A tryptophan on the target, very short patch repair endonuclease, lay among aromatic neighbours at the site addressed by this 81-residue, three-helix minibinder.

Target sequence: MDVFSPEKRSQVMSRIRSKDTKPEKIIRSILHKLGFRFRINRKDLPGKPDIVLPKYKTVIFVHGCFWHQHEGCKYAVMPKSNTNYWKPKLTKNVDRDKLNVKRLNEIGWNVLTIWECQIPTITKSPQIIEGKIKKEIY

Starting binder sequence: DEFSEEEEKIMLADMLYHTASDFKKKVKARKGYSKKEIDEIAERMSDAILEILDKAPDDYHALEIINAAKDKMKEMLDELQ

Modelled complex:
């Protein structure tokens, strides 16, 4: 049952716009304003983390809640239709994420995951991410 | 080897295609519509999905688009006799 003609399928694809400001760019801007030095594009590390902070031996992943299945998040509800296609793909992301964290921990990196749904809160209160990176203990 | 932006777009599109396919199946189950009428009703769902995408904000979440399509499907099913 093909409801979409080839022409309408092309229109769907063209209308799915790229986001103007990607979540990882927002987090990088916040870190820069806080005075952190960081690297991007460390392809040699497991999972190719979005942000690397060598001073703190910390990597940051910035994850879309749906695509990486943020547990307990309203944006991460598994689709009920066509589960044979989507569930394996989304589950593969979750399993890969867990493996990457394990691998990074094994070679001495702390792993911080920032979920897209958390970005508004972090933007209002940047000290949240600063505290997690610096691991301030009293 | 991670989800690229292009793969995310393809997955979202496929979810929207399946929503429209599910709509057409449910219209068929209602009885009383010719094949032509079913095709015309289903085409209106495809047009509604295009409109949802046109109106989506630049910072959309994928699930919000999927849910908008599902809500539109329910609305259109409720309007059928």
């Amino acid at each position: 049952m093909d409801v979409f003609s080839p022409e309408k399928r092309s229109q769907v694809m063209s209308r799915i716009r790229s986001k103007d400001t990607k979540p990882e760019k927002i987090i990088r801007s916040i870190l820069h304003k806080l005075g952190f030095r960081f690297r991007i594009n460390r392809k040699d590390l497991p999972g190719k983390p979005d942000i690397v902070l060598p001073k703190y031996k910390t990597v940051i992943f910035v994850h879309g809640c749906f695509w990486h299945q943020h547990e307990g998040c309203k944006y991460a509800v598994m689709p009920k239709s066509n589960t044979n296609y989507w569930k394996p793909k989304l589950t593969k992301n979750v399993d890969r994420d867990k493996l990457n964290v394990k691998r990074l921990n094994e070679i001495g990196w702390n792993v911080l995951t920032i979920w897209e749904c958390q970005i508004p809160t972090i933007t209002k209160s940047p000290q949240i991410i600063e505290g997690k990176i610096k691991k301030e203990i009293y | 080897d991670e989800f690229s932006e292009e793969e995310e777009k393809i997955m979202l599109a496929d979810m929207l295609y399946h929503t429209a396919s599910d709509f057409k199946k449910k219209v068929k189950a209602r009885k009383g519509y010719s094949k032509k009428e079913i095709d015309e009703i289903a085409e209106r769902m495809s047009d509604a999905i295009l409109e949802i995408l046109d109106k989506a904000p630049d910072d959309y979440h994928a699930l919000e688009i999927i849910n908008a399509a599902k809500d539109k499907m329910k609305e259109m099913l409720d309007e059928l006799q």

The binder spanned that tryptophan, Trp67, and the target's N-terminal stretch from Val3 to Lys19. All structures and binding outcomes were computed, not measured. Each round made replacements in the best binder so far, called the reference.

## Round 1: E2L+A20V

Binder Glu2 formed a salt bridge with target Arg96, and binder Ala20 rested against target Val3 and Phe4. E2L+A20V was predicted to make the binder inferior to the reference. Leu2 touched target Asn93 and Arg96 without the charge pairing, while binder positions 20, 24 and 42 lost target Val3. Valine may have crowded that corner, though neither replacement was tested alone.

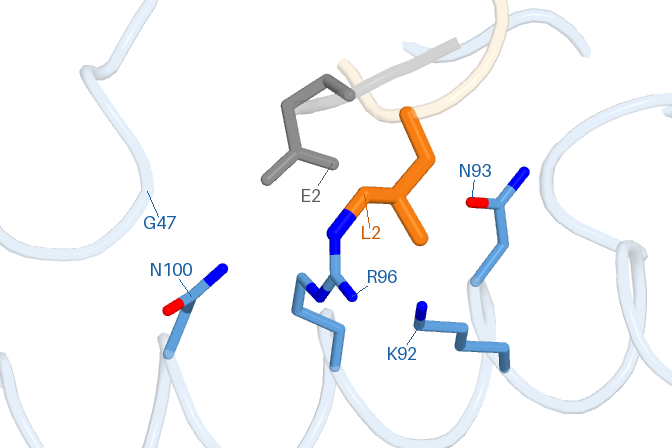
E2L near target Asn93 and Arg96, with the old side chain gray, the new one orange and target residues blue. The close-ups each come from a single predicted structure, whose polar contacts are dashed; the text follows the consensus of the predictions, so the two can differ.

## Round 2: M15F

This round examined M15F, where the binder's methionine lay against target Phe66, Pro79 and Trp86. Modelled binding was essentially unaffected, and methionine stayed. Phe15 kept those neighbours and added target Trp67, suggesting that the aromatic patch accepted either large hydrophobic side chain.

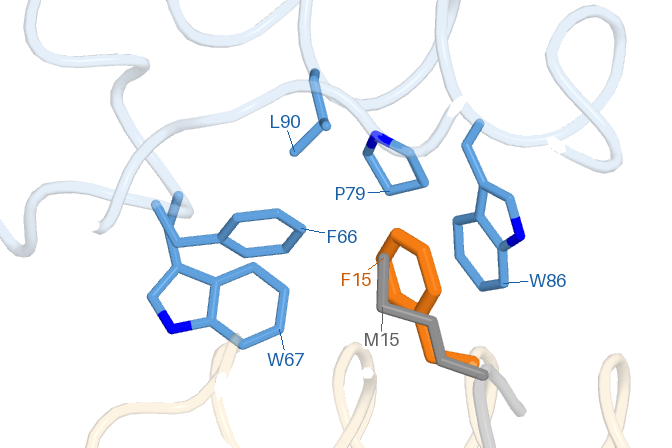
M15F among target Phe66, Trp67, Pro79 and Trp86.

## Round 3: K25W+E43D+L50Q

Binder Lys25 had no stable partner, Glu43 paired with target Lys8, and Leu50 covered target Lys8, Gln11, Val12 and Arg15. Calculations indicated that K25W+E43D+L50Q disfavored complex formation. Trp25 stayed off the interface and Asp43 kept the salt bridge. Gln50 hydrogen-bonded to target Gln11 and Arg15 but left Lys8 and Val12, so polar bonds may have been a poor exchange for leucine's fit.

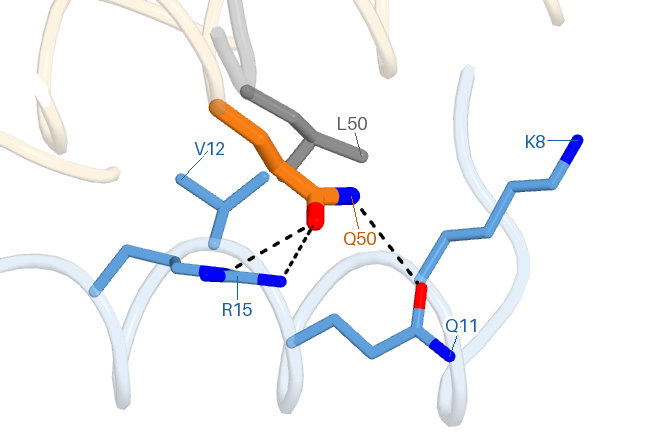
L50Q beside target Lys8, Gln11, Val12 and Arg15.

## Round 4: K9N

Binder Lys9 leaned on target Ile16 and Ser18, hydrogen-bonding to the serine. Carrying K9N, the binder was improved in predicted binding and became the reference. Asn9 kept only the Ile16 contact. Elsewhere, binder Glu6 gained a salt bridge to target Arg17, and binder His18 reached target Trp86. Removing a positive charge beside this basic target segment plausibly helped.

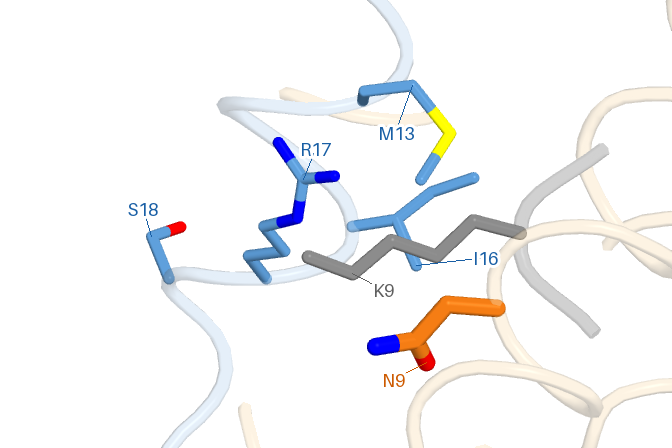
K9N near target Ile16, Arg17 and Ser18.

## Round 5: H18Q+A20L+L63F

Binder His18 touched target Asn82, Tyr85 and Trp86; Ala20 met target Val3 and Phe4; and Leu63 met target Phe66, Tyr75 and Val77. Following H18Q+A20L+L63F, computed affinity decreased relative to the reference. Gln18 retained only Asn82, and Phe63 only Val77. Leu20 kept its partners, but binder Lys24 and Ala42 again lost target Val3. Reduced aromatic contact or crowding at position 20 could have been responsible.

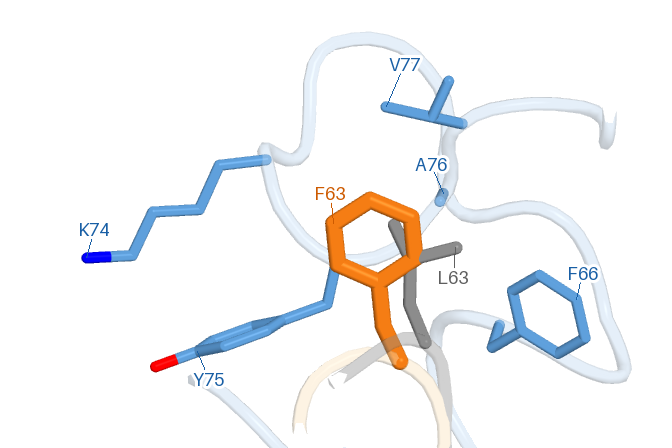
L63F near target Phe66, Tyr75 and Val77.

## Round 6: E8I+D47E+D59Y

Binder Glu8 lay against target Trp67, Asp47 paired with target Lys8, and Asp59 grazed target Thr21. E8I+D47E+D59Y was expected to leave the binder far inferior to the reference. The variant could not be placed reliably on the target, so contacts offered no explanation.

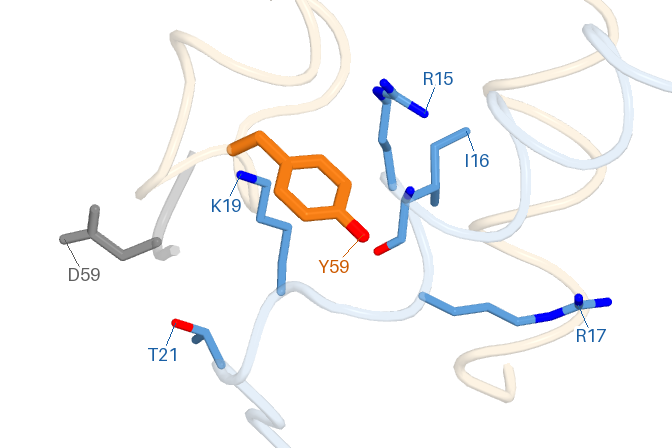
D59Y overlaid on the earlier pose, near target Arg17, Lys19 and Thr21.

## Round 7: K24L+L50F+L63D

K24L+L50F+L63D replaced binder Lys24 on target Val3, Leu50 on the target's Lys8 to Arg15 helix, and Leu63 on target Phe66, Tyr75 and Val77. Predicted binding was greatly diminished. Leu24 and Phe50 kept their partners, but Asp63 held only Tyr75, and binder Asp47 lost its bridge to target Lys8. A carboxylate facing a hydrophobic patch was one likely cost, and extra bulk at position 50 possibly another.

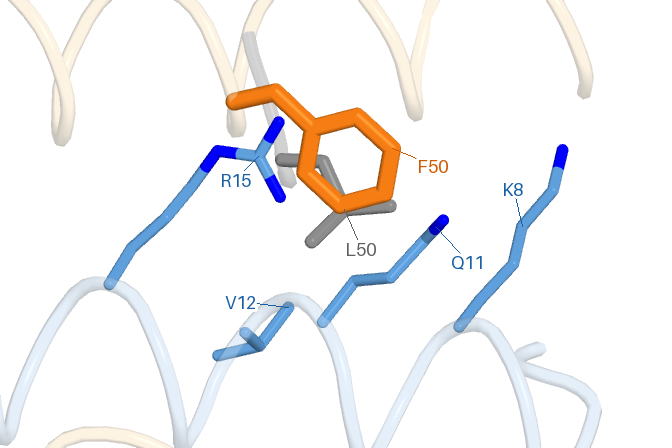
L50F against target Lys8, Gln11, Val12 and Arg15.

## Round 8: D58E+D59E+H61R

In the binder's loop, Asp58 made a backbone hydrogen bond to target Thr21, Asp59 skimmed the same residue, and His61 touched target Tyr75 and Glu116. The calculations suggested that D58E+D59E+H61R disfavored the complex. Glu58 sat near target Asp20, Glu59 had no lasting partner, and Arg61 met target Pro23 and Glu116. Repulsion from Asp20 may have contributed, as may lost contacts between the binder and target Lys19.

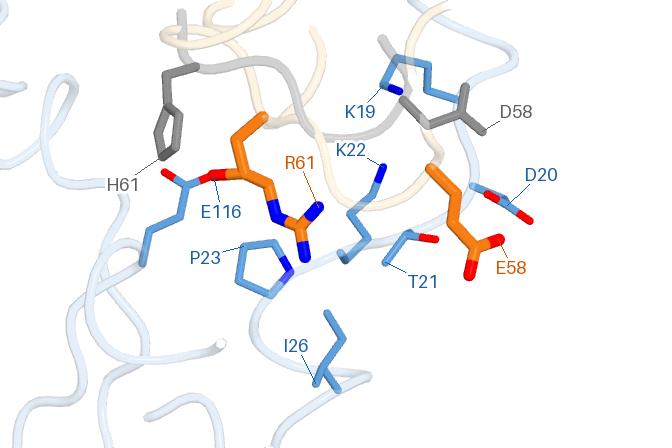
H61R and D58E near target Asp20, Thr21, Pro23 and Glu116.

## Round 9: M15G+A20E+L53N

Binder Met15 contacted target Phe66, Trp67 and Trp86; Ala20 met target Val3 and Phe4; and Leu53 covered target Val12, Arg15 and Ile16. With M15G+A20E+L53N, the binder was severely impaired in modelled binding. No dependable arrangement of the complex emerged. Removing nonpolar surface from several patches together was probably too costly.

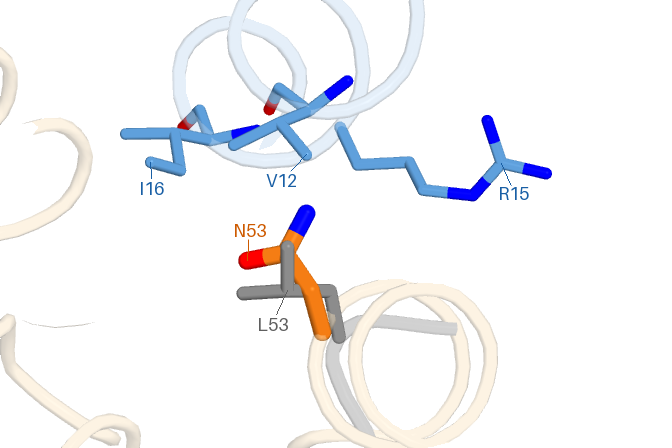
L53N overlaid on the earlier pose, beside target Val12, Arg15 and Ile16.

## Round 10: M11R+L63P

Binder Met11 rested on target Trp67, and Leu63 on target Phe66, Tyr75 and Val77. Predicted affinity fell sharply after M11R+L63P. Neither new residue held a contact, the binder shifted, and its Leu12 and Met15 also left target Trp67. Proline may have distorted the third helix, while arginine brought charge to a nonpolar contact.

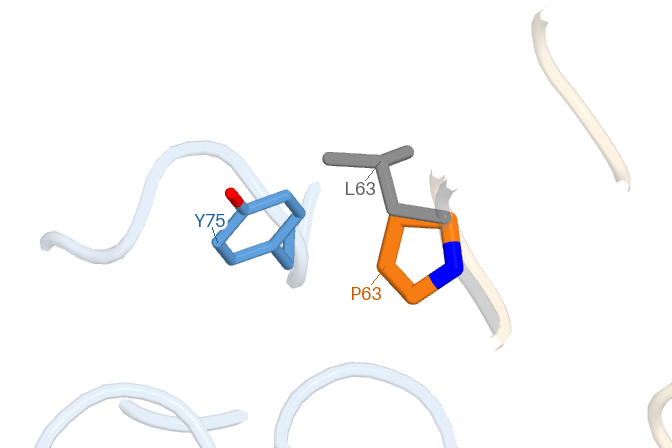
L63P near target Tyr75, with the old binder overlaid on the new pose.

## Round 11: L50W+H61L

Binder Leu50 sat among target Lys8, Gln11, Val12 and Arg15, and His61 against target Tyr75 and Glu116. L50W+H61L made the binder far inferior to the reference in the prediction. Its placement was too uncertain to interpret. Tryptophan may have been too large, but the loss of histidine could equally have mattered.

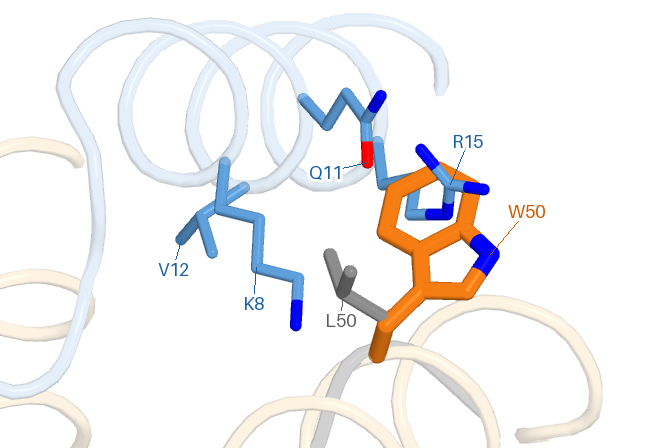
L50W overlaid on the earlier pose, near target Lys8, Gln11, Val12 and Arg15.

## Round 12: A62H

Here A62H was examined, at a binder alanine tucked against target Phe66 and Trp67. Computed binding was strongly diminished. His62 only brushed Trp67, binder Leu12 lost that tryptophan, and binder His18 lost target Trp86. The position apparently had little room, so a ring loosened the surrounding packing.

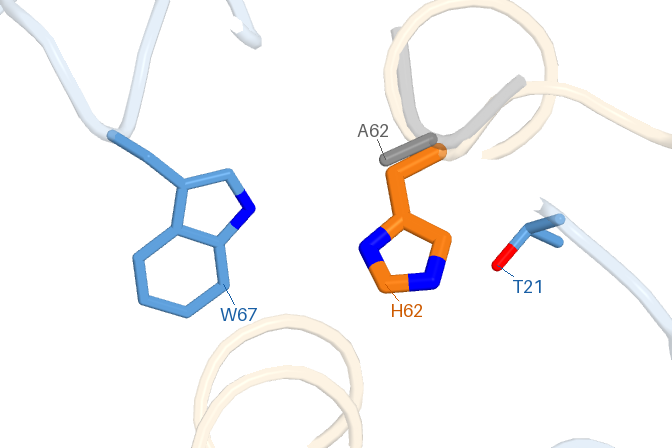
A62H near target Thr21 and Trp67, with the old binder overlaid on the new pose.

## Round 13: F3L+E5R+S21N

In the reference, binder Phe3 had no stable contact, Glu5 lay against target Lys22, and Ser21 grazed target Met1 and Val3. Calculations indicated that F3L+E5R+S21N strongly favored complex formation, and all three were carried forward.

Leu3 met target His68, and Asn21 hydrogen-bonded to target Asp2 and the Val3 backbone. Arg5 lay against target Pro23 and formed salt bridges with target Asp20 and Glu116. Binder Glu8 also gained a hydrogen bond to the backbone of target Gly64. Matching an acidic patch with arginine was a plausible reason, but no variant separated it from the other replacements.

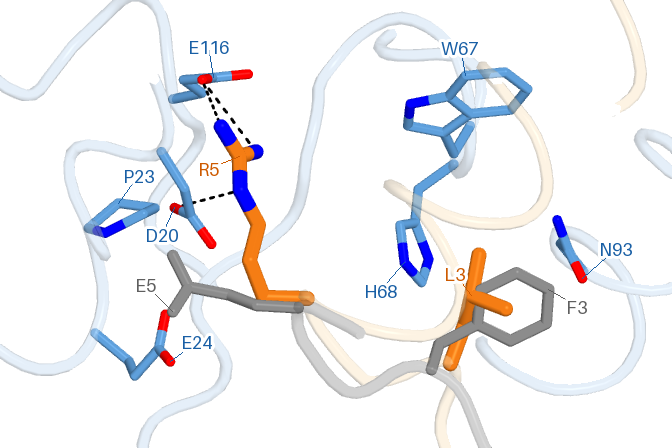
E5R and F3L near target Asp20, Pro23, His68 and Glu116.

## Round 14: E6Y+L12N+A56R

Binder Glu6 paired with target Arg17, Leu12 spanned target Ile16 and Trp67, and Ala56 made a backbone hydrogen bond to target Lys19. Carrying E6Y+L12N+A56R, the binder was heavily impaired in predicted binding. Tyr6 lost the salt bridge, and Asn12 exchanged its packing for a hydrogen bond to Trp67. Arg56 added hydrogen bonds to the target backbone at Arg15 and Ile16, which seemingly could not offset those losses.

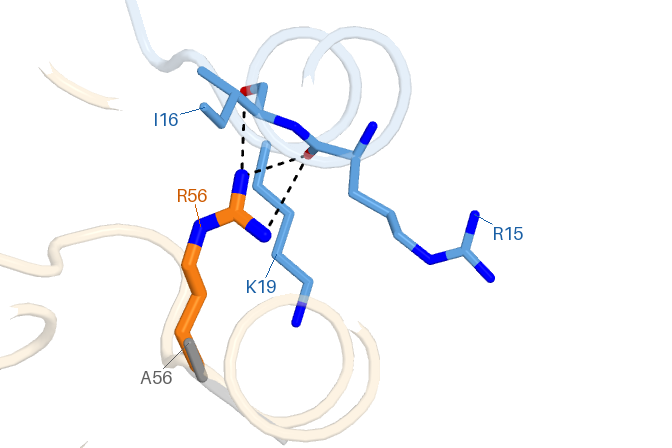
A56R beside target Arg15, Ile16 and Lys19.

## Round 15: E2G+D58K

Binder Glu2 now rested on target Gly47 and Phe61, while Asp58 lightly touched target Lys19 and Thr21. Following E2G+D58K, computed affinity increased, and the variant became the reference. Gly2 made only glancing contacts, binder Asp1 gained a backbone hydrogen bond to target Asn100, and Lys58 settled against target Lys19. A more flexible terminus or less negative charge near target Asp20 may have helped.

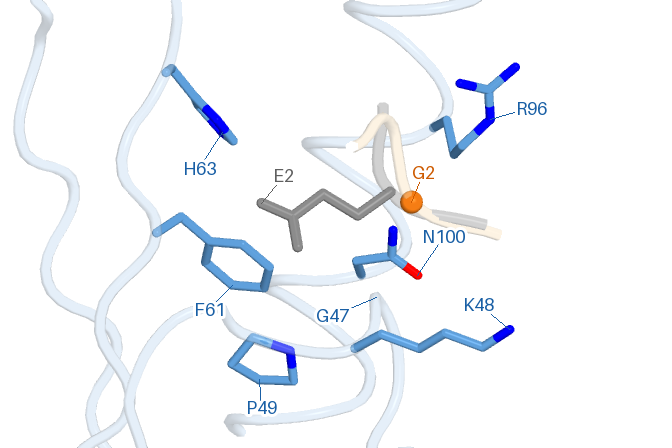
E2G near target Gly47, Phe61, Arg96 and Asn100.

## Round 16: L12V+A13N+K58H

Binder Leu12 lay on target Ile16 and Trp67, Ala13 skimmed target Val12, Met13 and Ile16, and Lys58 touched target Lys19. L12V+A13N+K58H was predicted to make the binder far inferior to the reference. No trustworthy complex was obtained, leaving the cause open, although valine and asparagine both suit helices less well than the residues they replaced.

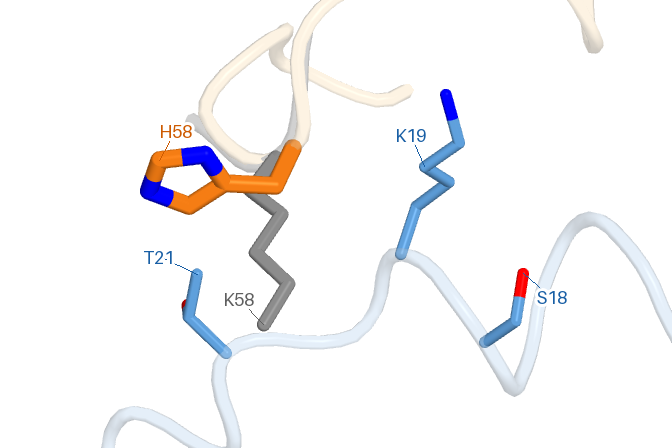
K58H overlaid on the earlier pose, near target Ser18, Lys19 and Thr21.

## The resulting design

The best design was that of round 15, which carried E2G+F3L+E5R+K9N+S21N+D58K and was predicted to bind far better than the start.

Final binder sequence: DGLSREEENIMLADMLYHTANDFKKKVKARKGYSKKEIDEIAERMSDAILEILDKAPKDYHALEIINAAKDKMKEMLDELQ

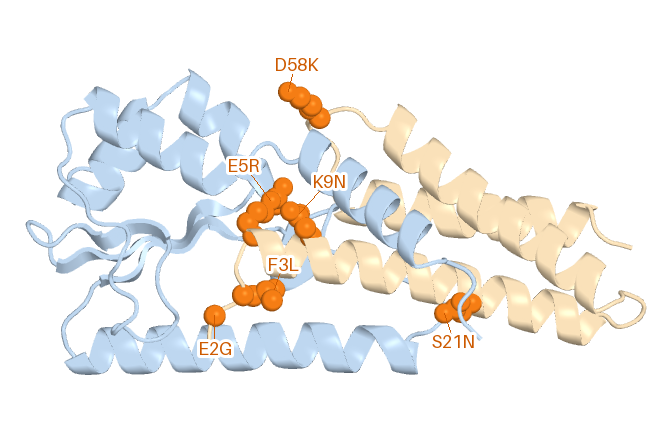
The final complex, with the target pale blue, the binder pale orange and side chains that differ from the start as orange spheres.

The predictions favored keeping a hydrophobic centre: binder Met11, Leu12 and Leu63, with methionine or phenylalanine at 15, around target Phe66 and Trp67. Binder position 62 appeared to need a small side chain. Along the target's N-terminal stretch, they favored retaining binder Ala20, Leu50 and Leu53, although these were only changed alongside other residues.

Around that centre, the predictions favored locally matched charge: binder Arg5 toward target Asp20 and Glu116, binder acids toward target Lys8, Arg15 and Arg17, and neutral asparagine at binder position 9. Binder Gly2, Leu3, Asn21 and Lys58, like Arg5, were supported only in combination. Variants that added bulk at tight positions, or put polar residues, glycine or proline into the hydrophobic contacts, were disfavored, even when they made new hydrogen bonds.